A binder at this site has to cover exposed aromatic and aliphatic side chains on strands, loops and a helical stretch, while accommodating the acidic and basic residues scattered among them. The target is the tRNA threonylcarbamoyladenosine biosynthesis protein TsaE from Verrucomicrobiota, and the binder is a helical minibinder of 92 residues. All structures and outcomes here are computed, not measured.

Target sequence: MDFEGAARRLRAGFVSSSAAEASGFAADFARTLPADFAISLSGDLGTGKTNFVKGIARGLGITETVKSPSFNIFCVYEIPGGGRLAHIDAYRLSSPEAFDNLLVDEVAPPPRILCVEWPEAVEPALPEIGARLKFSIGADGRHCVKLVD

Starting binder: GMIEELLELIKDYFTPTELKVIELNLKFAEEEGEENNGEFLSVFAEALYDFIKKGKSKEEIIEKAREKYGDVVDEDQLEFIEDILEKMEERR

Structure prediction before any mutation:
Amino acid sequence: MDFEGAARRLRAGFVSSSAAEASGFAADFARTLPADFAISLSGDLGTGKTNFVKGIARGLGITETVKSPSFNIFCVYEIPGGGRLAHIDAYRLSSPEAFDNLLVDEVAPPPRILCVEWPEAVEPALPEIGARLKFSIGADGRHCVKLVD
Amino acid sequence: GMIEELLELIKDYFTPTELKVIELNLKFAEEEGEENNGEFLSVFAEALYDFIKKGKSKEEIIEKAREKYGDVVDEDQLEFIEDILEKMEERR
Repeated sequence: MDFEGAARRLRAGFVSSSAAEASGFAADFARTLPADFAISLSGDLGTGKTNFVKGIARGLGITETVKSPSFNIFCVYEIPGGGRLAHIDAYRLSSPEAFDNLLVDEVAPPPRILCVEWPEAVEPALPEIGARLKFSIGADGRHCVKLVD
Repeated sequence: GMIEELLELIKDYFTPTELKVIELNLKFAEEEGEENNGEFLSVFAEALYDFIKKGKSKEEIIEKAREKYGDVVDEDQLEFIEDILEKMEERR
């Protein structure tokens, strides 16, 4: 699967029946990304944002356990072969200035993969976002991830 | 301050990048958390001392901390300490 194929599925809305299915797709998606890429993940609590980032990390070859950055608003992981994955939960960041104060470029300089959960309050501070993903739960209880650009 | 002292205790277990990220998370929690942040940092310092100086395991330290300090630190704070200790155990 190449990036355009993954993007096409996400634009149509990728529906999954399990956490493993969603993270498996996320891993496949991650393997198609350029080395310098930013992803925003929006959606309500429990819709699968962190599970998707776990899949991204696995697809990048990261073996370290990826956890919800609940206390840690900012986590960084080394990618085998070069670069870093920066994972940020911006839920508790109240402003673009609060995001700037994380000094992301100091600890994960480009080229890097950046994943930002809850991007809304910090949008003006984000770098160019290559994929804007919206997470939801349908009426049938199935999780959906949609690329919304 | 206390954050700098804690980072000095663990500096040989972590890369400079990892230490910077730990520092940023601790400083954010300090800015946000008012009442229990001093207690949290004290509990973290005790946990590091038990690990480094007394050779206690992660499990012993977290069980003690939950039992003794569970009314002043929450489970997210304990999980942070546990994650740090886990990485230190792997890197002994």

Each round alters the parent, the best design so far.

## Round 1: K20A+F40I

Binder K20, on helix 2, lies against target V107, and binder F40, on helix 3, against target F71. As a variant of the parent, K20A+F40I is predicted to be a weaker binder and is dropped. The complex cannot be modelled reliably, so its contacts are unknown. Both substitutions shrink a contacting side chain, and either could be responsible.

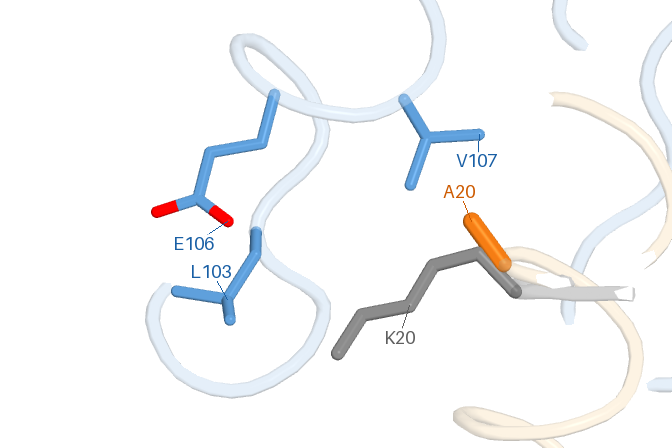
K20A near target L103, E106 and V107, with the old side chain gray, the new one orange and target residues blue. In every panel, a dashed line is a polar contact in that particular model; the text counts only contacts that most of the models share.

## Round 2: T17M

On helix 2, binder T17 hydrogen-bonds to target R84 and touches V107. With T17M in place, predicted binding rises, and this becomes the parent. M17 lies across target V76, E78 and R84, suggesting that a longer, flexible nonpolar chain is worth more here than the hydrogen bond. Elsewhere, binder K20 gains a salt bridge to target E106 and binder V21 reaches target F74, while binder F28 leaves target R92 and binder E18 approaches the like-charged target E64.

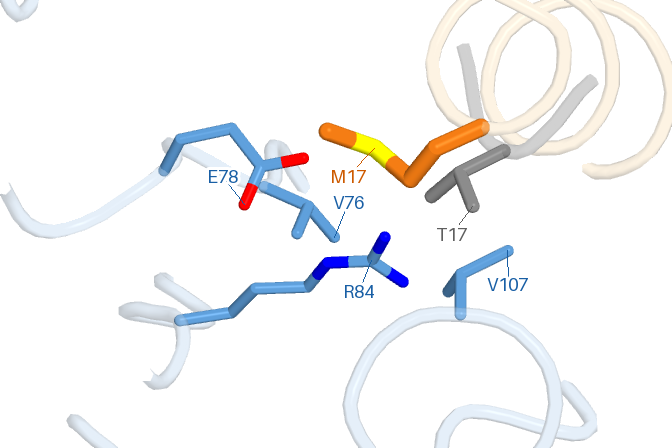
T17M with target V76, E78, R84 and V107.

## Round 3: F28W

Binder F28, further along helix 2, sits among target I73, L93 and L102. For predicted binding, F28W is detrimental, and the parent stays. W28 keeps those partners and adds target R92, while binder E79 gains a hydrogen bond to target S70. These contacts do not explain the decline.

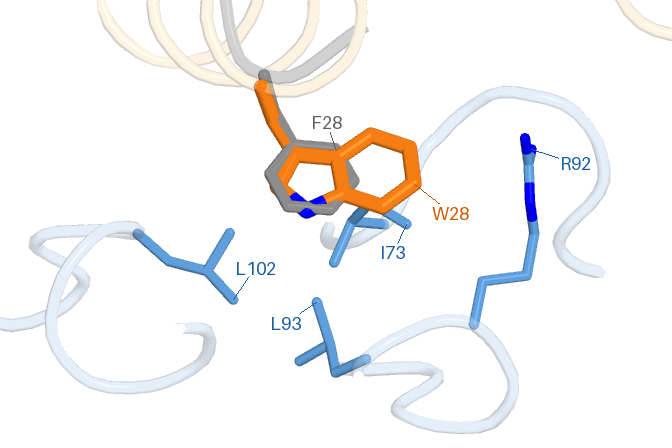
F28W with target I73, R92, L93 and L102.

## Round 4: M17K+F80Y

Binder M17 covers target V76, E78 and R84, and binder F80, on helix 5, meets target F71 and N72. M17K+F80Y is computed to be a far weaker binder than the parent and is discarded. No dependable binding geometry emerges. Lysine may be repelled by target R84, or the tyrosine hydroxyl may be hard to bury, but the effects cannot be separated.

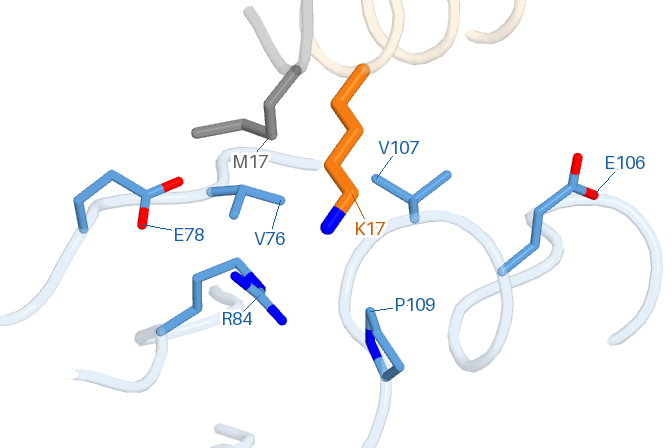
M17K with target residues including V76, E78 and R84.

## Round 5: F28S

This substitution removes the binder ring that contacts target I73, L93 and L102. With F28S in place, predicted binding falls sharply, so F28 stays. The variant's placement is uncertain. Serine is probably too small and polar to cover this hydrophobic patch.

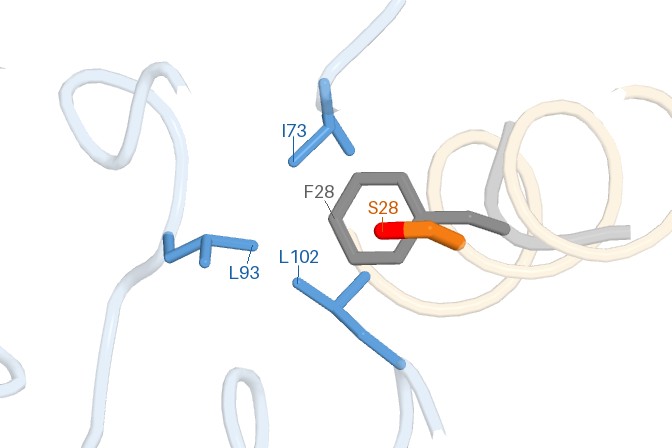
F28S with target I73, L93 and L102.

## Round 6: F28D+E79Y

Binder F28 occupies the same patch, while binder E79, on helix 5, only grazes target K67 and S70. For modelled binding, F28D+E79Y is strongly detrimental and is not kept. The model gives no trustworthy arrangement of the chains. A carboxylate among aliphatic side chains is likely costly, in line with the serine result, although E79Y may contribute.

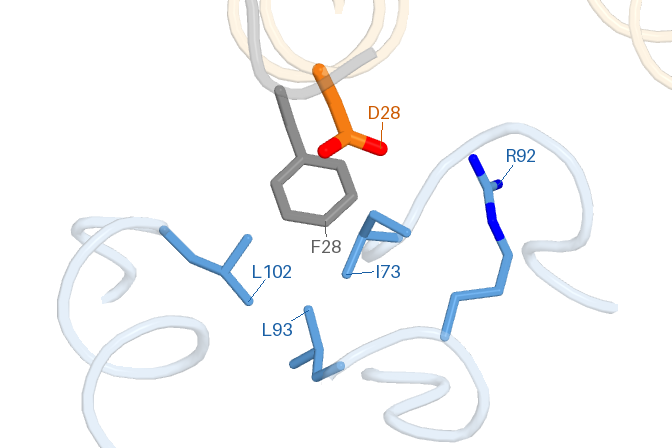
F28D, laid onto the parent's pose, with target I73, R92, L93 and L102.

## Round 7: N25S+F40W

Binder N25, on helix 2, touches target N72 and F74 and hydrogen-bonds to the backbone of I73 and F74. Binder F40 rests on target F71. N25S+F40W is predicted to be a much weaker binder, leaving the parent unchanged. Its contacts cannot be assigned with confidence. Serine may be too short to replace the amide's backbone bonds, or tryptophan may crowd target F71.

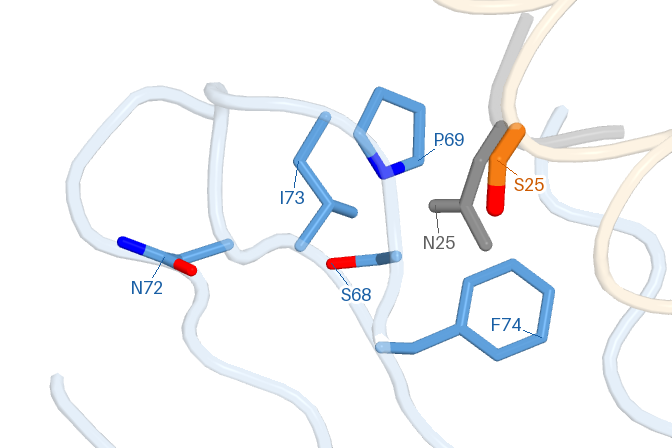
N25S with target residues including N72, I73 and F74.

## Round 8: K20R

Binder K20 forms a salt bridge with target E106 and leans on V107. With K20R in place, computed binding rises substantially, giving a new parent. R20 preserves both interactions and also packs against E106, while binder D83 loses its packing against target K67. The longer reach and broad guanidinium group plausibly let arginine pair with the carboxylate while covering more surface.

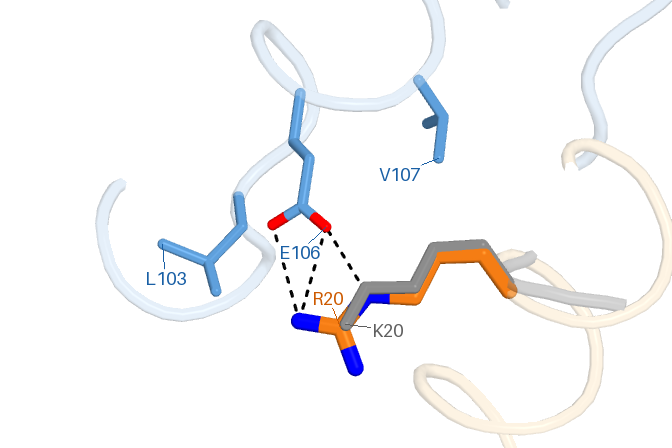
K20R with target L103, E106 and V107.

## Round 9: K27R

Binder K27 is on helix 2 but has no persistent target partner. For predicted binding, K27R is about neutral and is not adopted. R27 finds no partner either, which may be why the exchange that helps at position 20 does little here.

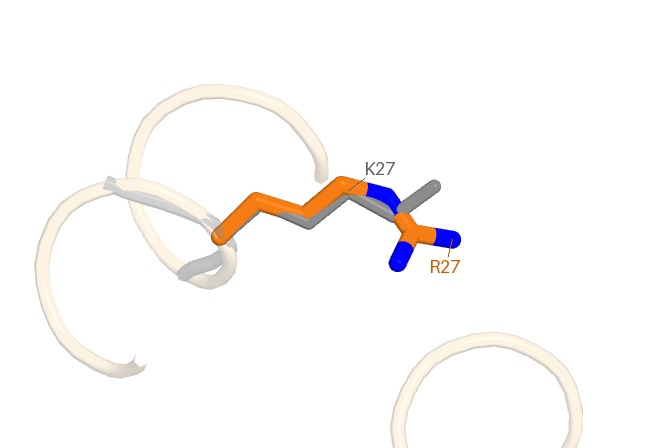
K27R, with no target residue close enough to draw.

## Round 10: E34S+N37F

Binder E34, in a loop, forms a salt bridge with target R92. Binder N37, on helix 3, makes no lasting target contact. E34S+N37F is modelled as a stronger binder, and both substitutions enter the parent. Neither new side chain steadily engages the target, but binder E32 now pairs with target R92 and binder L24 reaches target L103. The benefit may come indirectly from how helix 2 settles, and cannot be assigned to either substitution alone.

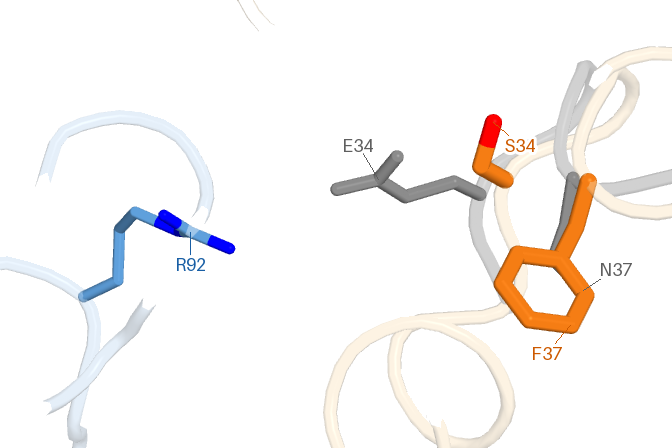
E34S+N37F with target R92.

## Round 11: D76N

Binder D76, on helix 5, touches target F71. With D76N in place, predicted binding stays roughly level, and the parent keeps aspartate. N76 contacts target S70 instead, so the negative charge appears dispensable.

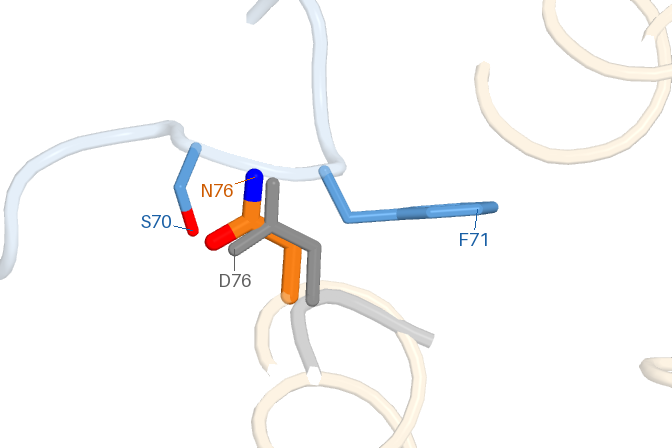
D76N with target S70 and F71.

## Round 12: Q77M

The neighbouring binder residue, Q77, also lies against target F71. For computed binding, Q77M is essentially neutral and is not retained. M77 keeps the contact, and binder E79 gains a hydrogen bond to target S70. Polar and nonpolar chains of similar length seem to serve equally beside this ring.

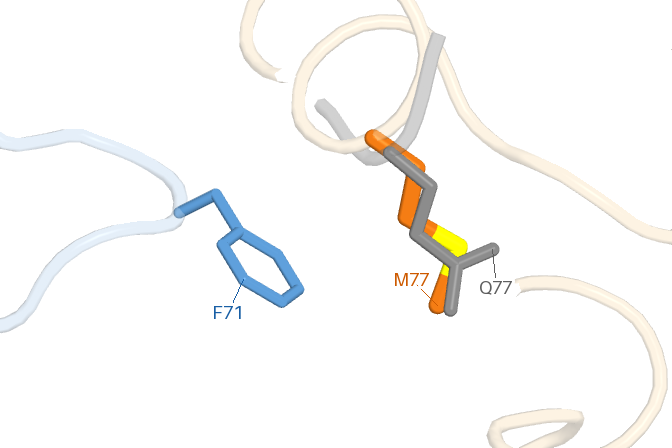
Q77M with target F71.

## Round 13: K68E+Q77M

Binder K68, on helix 4, has no regular target contact, whereas binder Q77 meets target F71. K68E+Q77M is predicted to be about as effective a binder as the parent, which stays. M77 again touches the ring, and E68 remains unengaged. Since Q77M alone is neutral, the charge reversal appears to matter little.

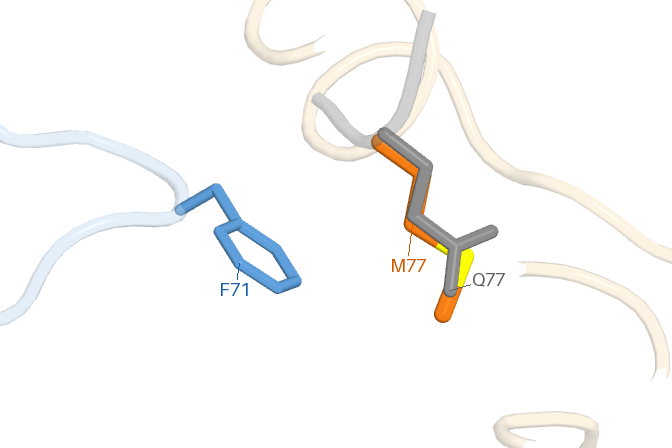
Q77M in the double variant, with target F71.

## Round 14: K54E

Binder K54, on helix 3, lacks a consistent target partner. With K54E in place, expected binding stays about level, and the parent stands. E54 also makes no steady contact, so this charge is probably too remote to matter.

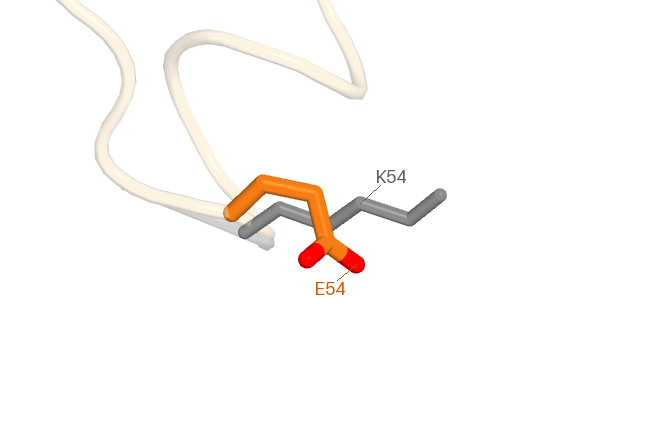
K54E, with no target residue near enough to show.

## Round 15: M17T+F28R

Binder M17 spans target V76, E78 and R84, and binder F28 now rests on target I73 and L93. For predicted binding, M17T+F28R is severely detrimental and is rejected. T17 regains its hydrogen bond to target R84 but gives up V76 and E78. R28 keeps target I73 and hydrogen-bonds to the F71 backbone, yet loses L93 and sits near the positive R92. Binder E86 gains a salt bridge to target K67, while binder D76 leaves target F71. Undoing round 2 and introducing charge repulsion may both contribute.

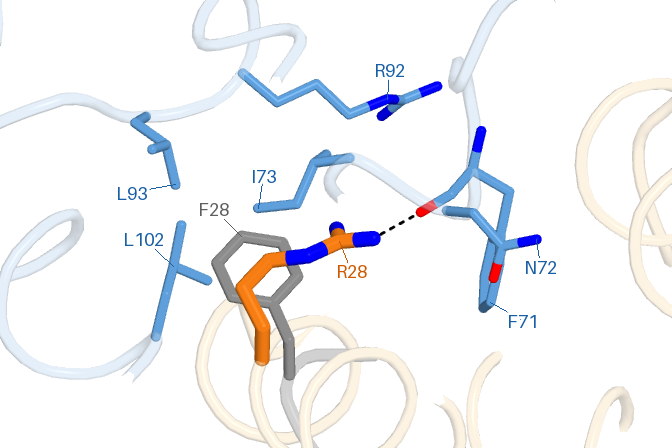
F28R with target residues including F71, I73, R92 and L93.

## The resulting design

The best design is T17M+K20R+E34S+N37F, from round 10. It is predicted to bind far better than the start, with a confidently modelled interface.

Final binder: GMIEELLELIKDYFTPMELRVIELNLKFAEEEGSENFGEFLSVFAEALYDFIKKGKSKEEIIEKAREKYGDVVDEDQLEFIEDILEKMEERR

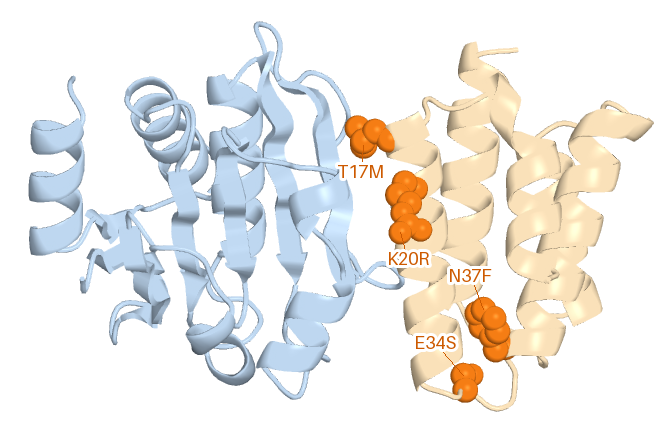
The whole final complex, with the target pale blue, the binder pale orange and side chains that differ from the start as orange spheres.

The predictions favor an interface carried mainly by binder helix 2. They prefer methionine at 17, across target V76, E78 and R84, and arginine at 20, against target E106 and V107. At 28 they prefer phenylalanine on target I73 and L93, with tryptophan worse and serine much worse. Between these positions, binder V21 and L24 cover target F74, and the N25 amide bonds to the target backbone, although none is varied alone.

Binder L26, A29, F40, D76, Q77 and F80 surround target F71, with asparagine tolerated at 76 and methionine at 77. Binder E32, D83 and K87 complement target R92, K67 and E64, respectively, and S34 with F37 is favored as a pair.

The predictions argue against stripping nonpolar surface from binder positions 17 and 28. Charges at those positions, and replacements of N25, F40 or F80, also warrant caution, though that evidence comes only from paired substitutions. Changing lysines that have no target partner offers little predicted gain.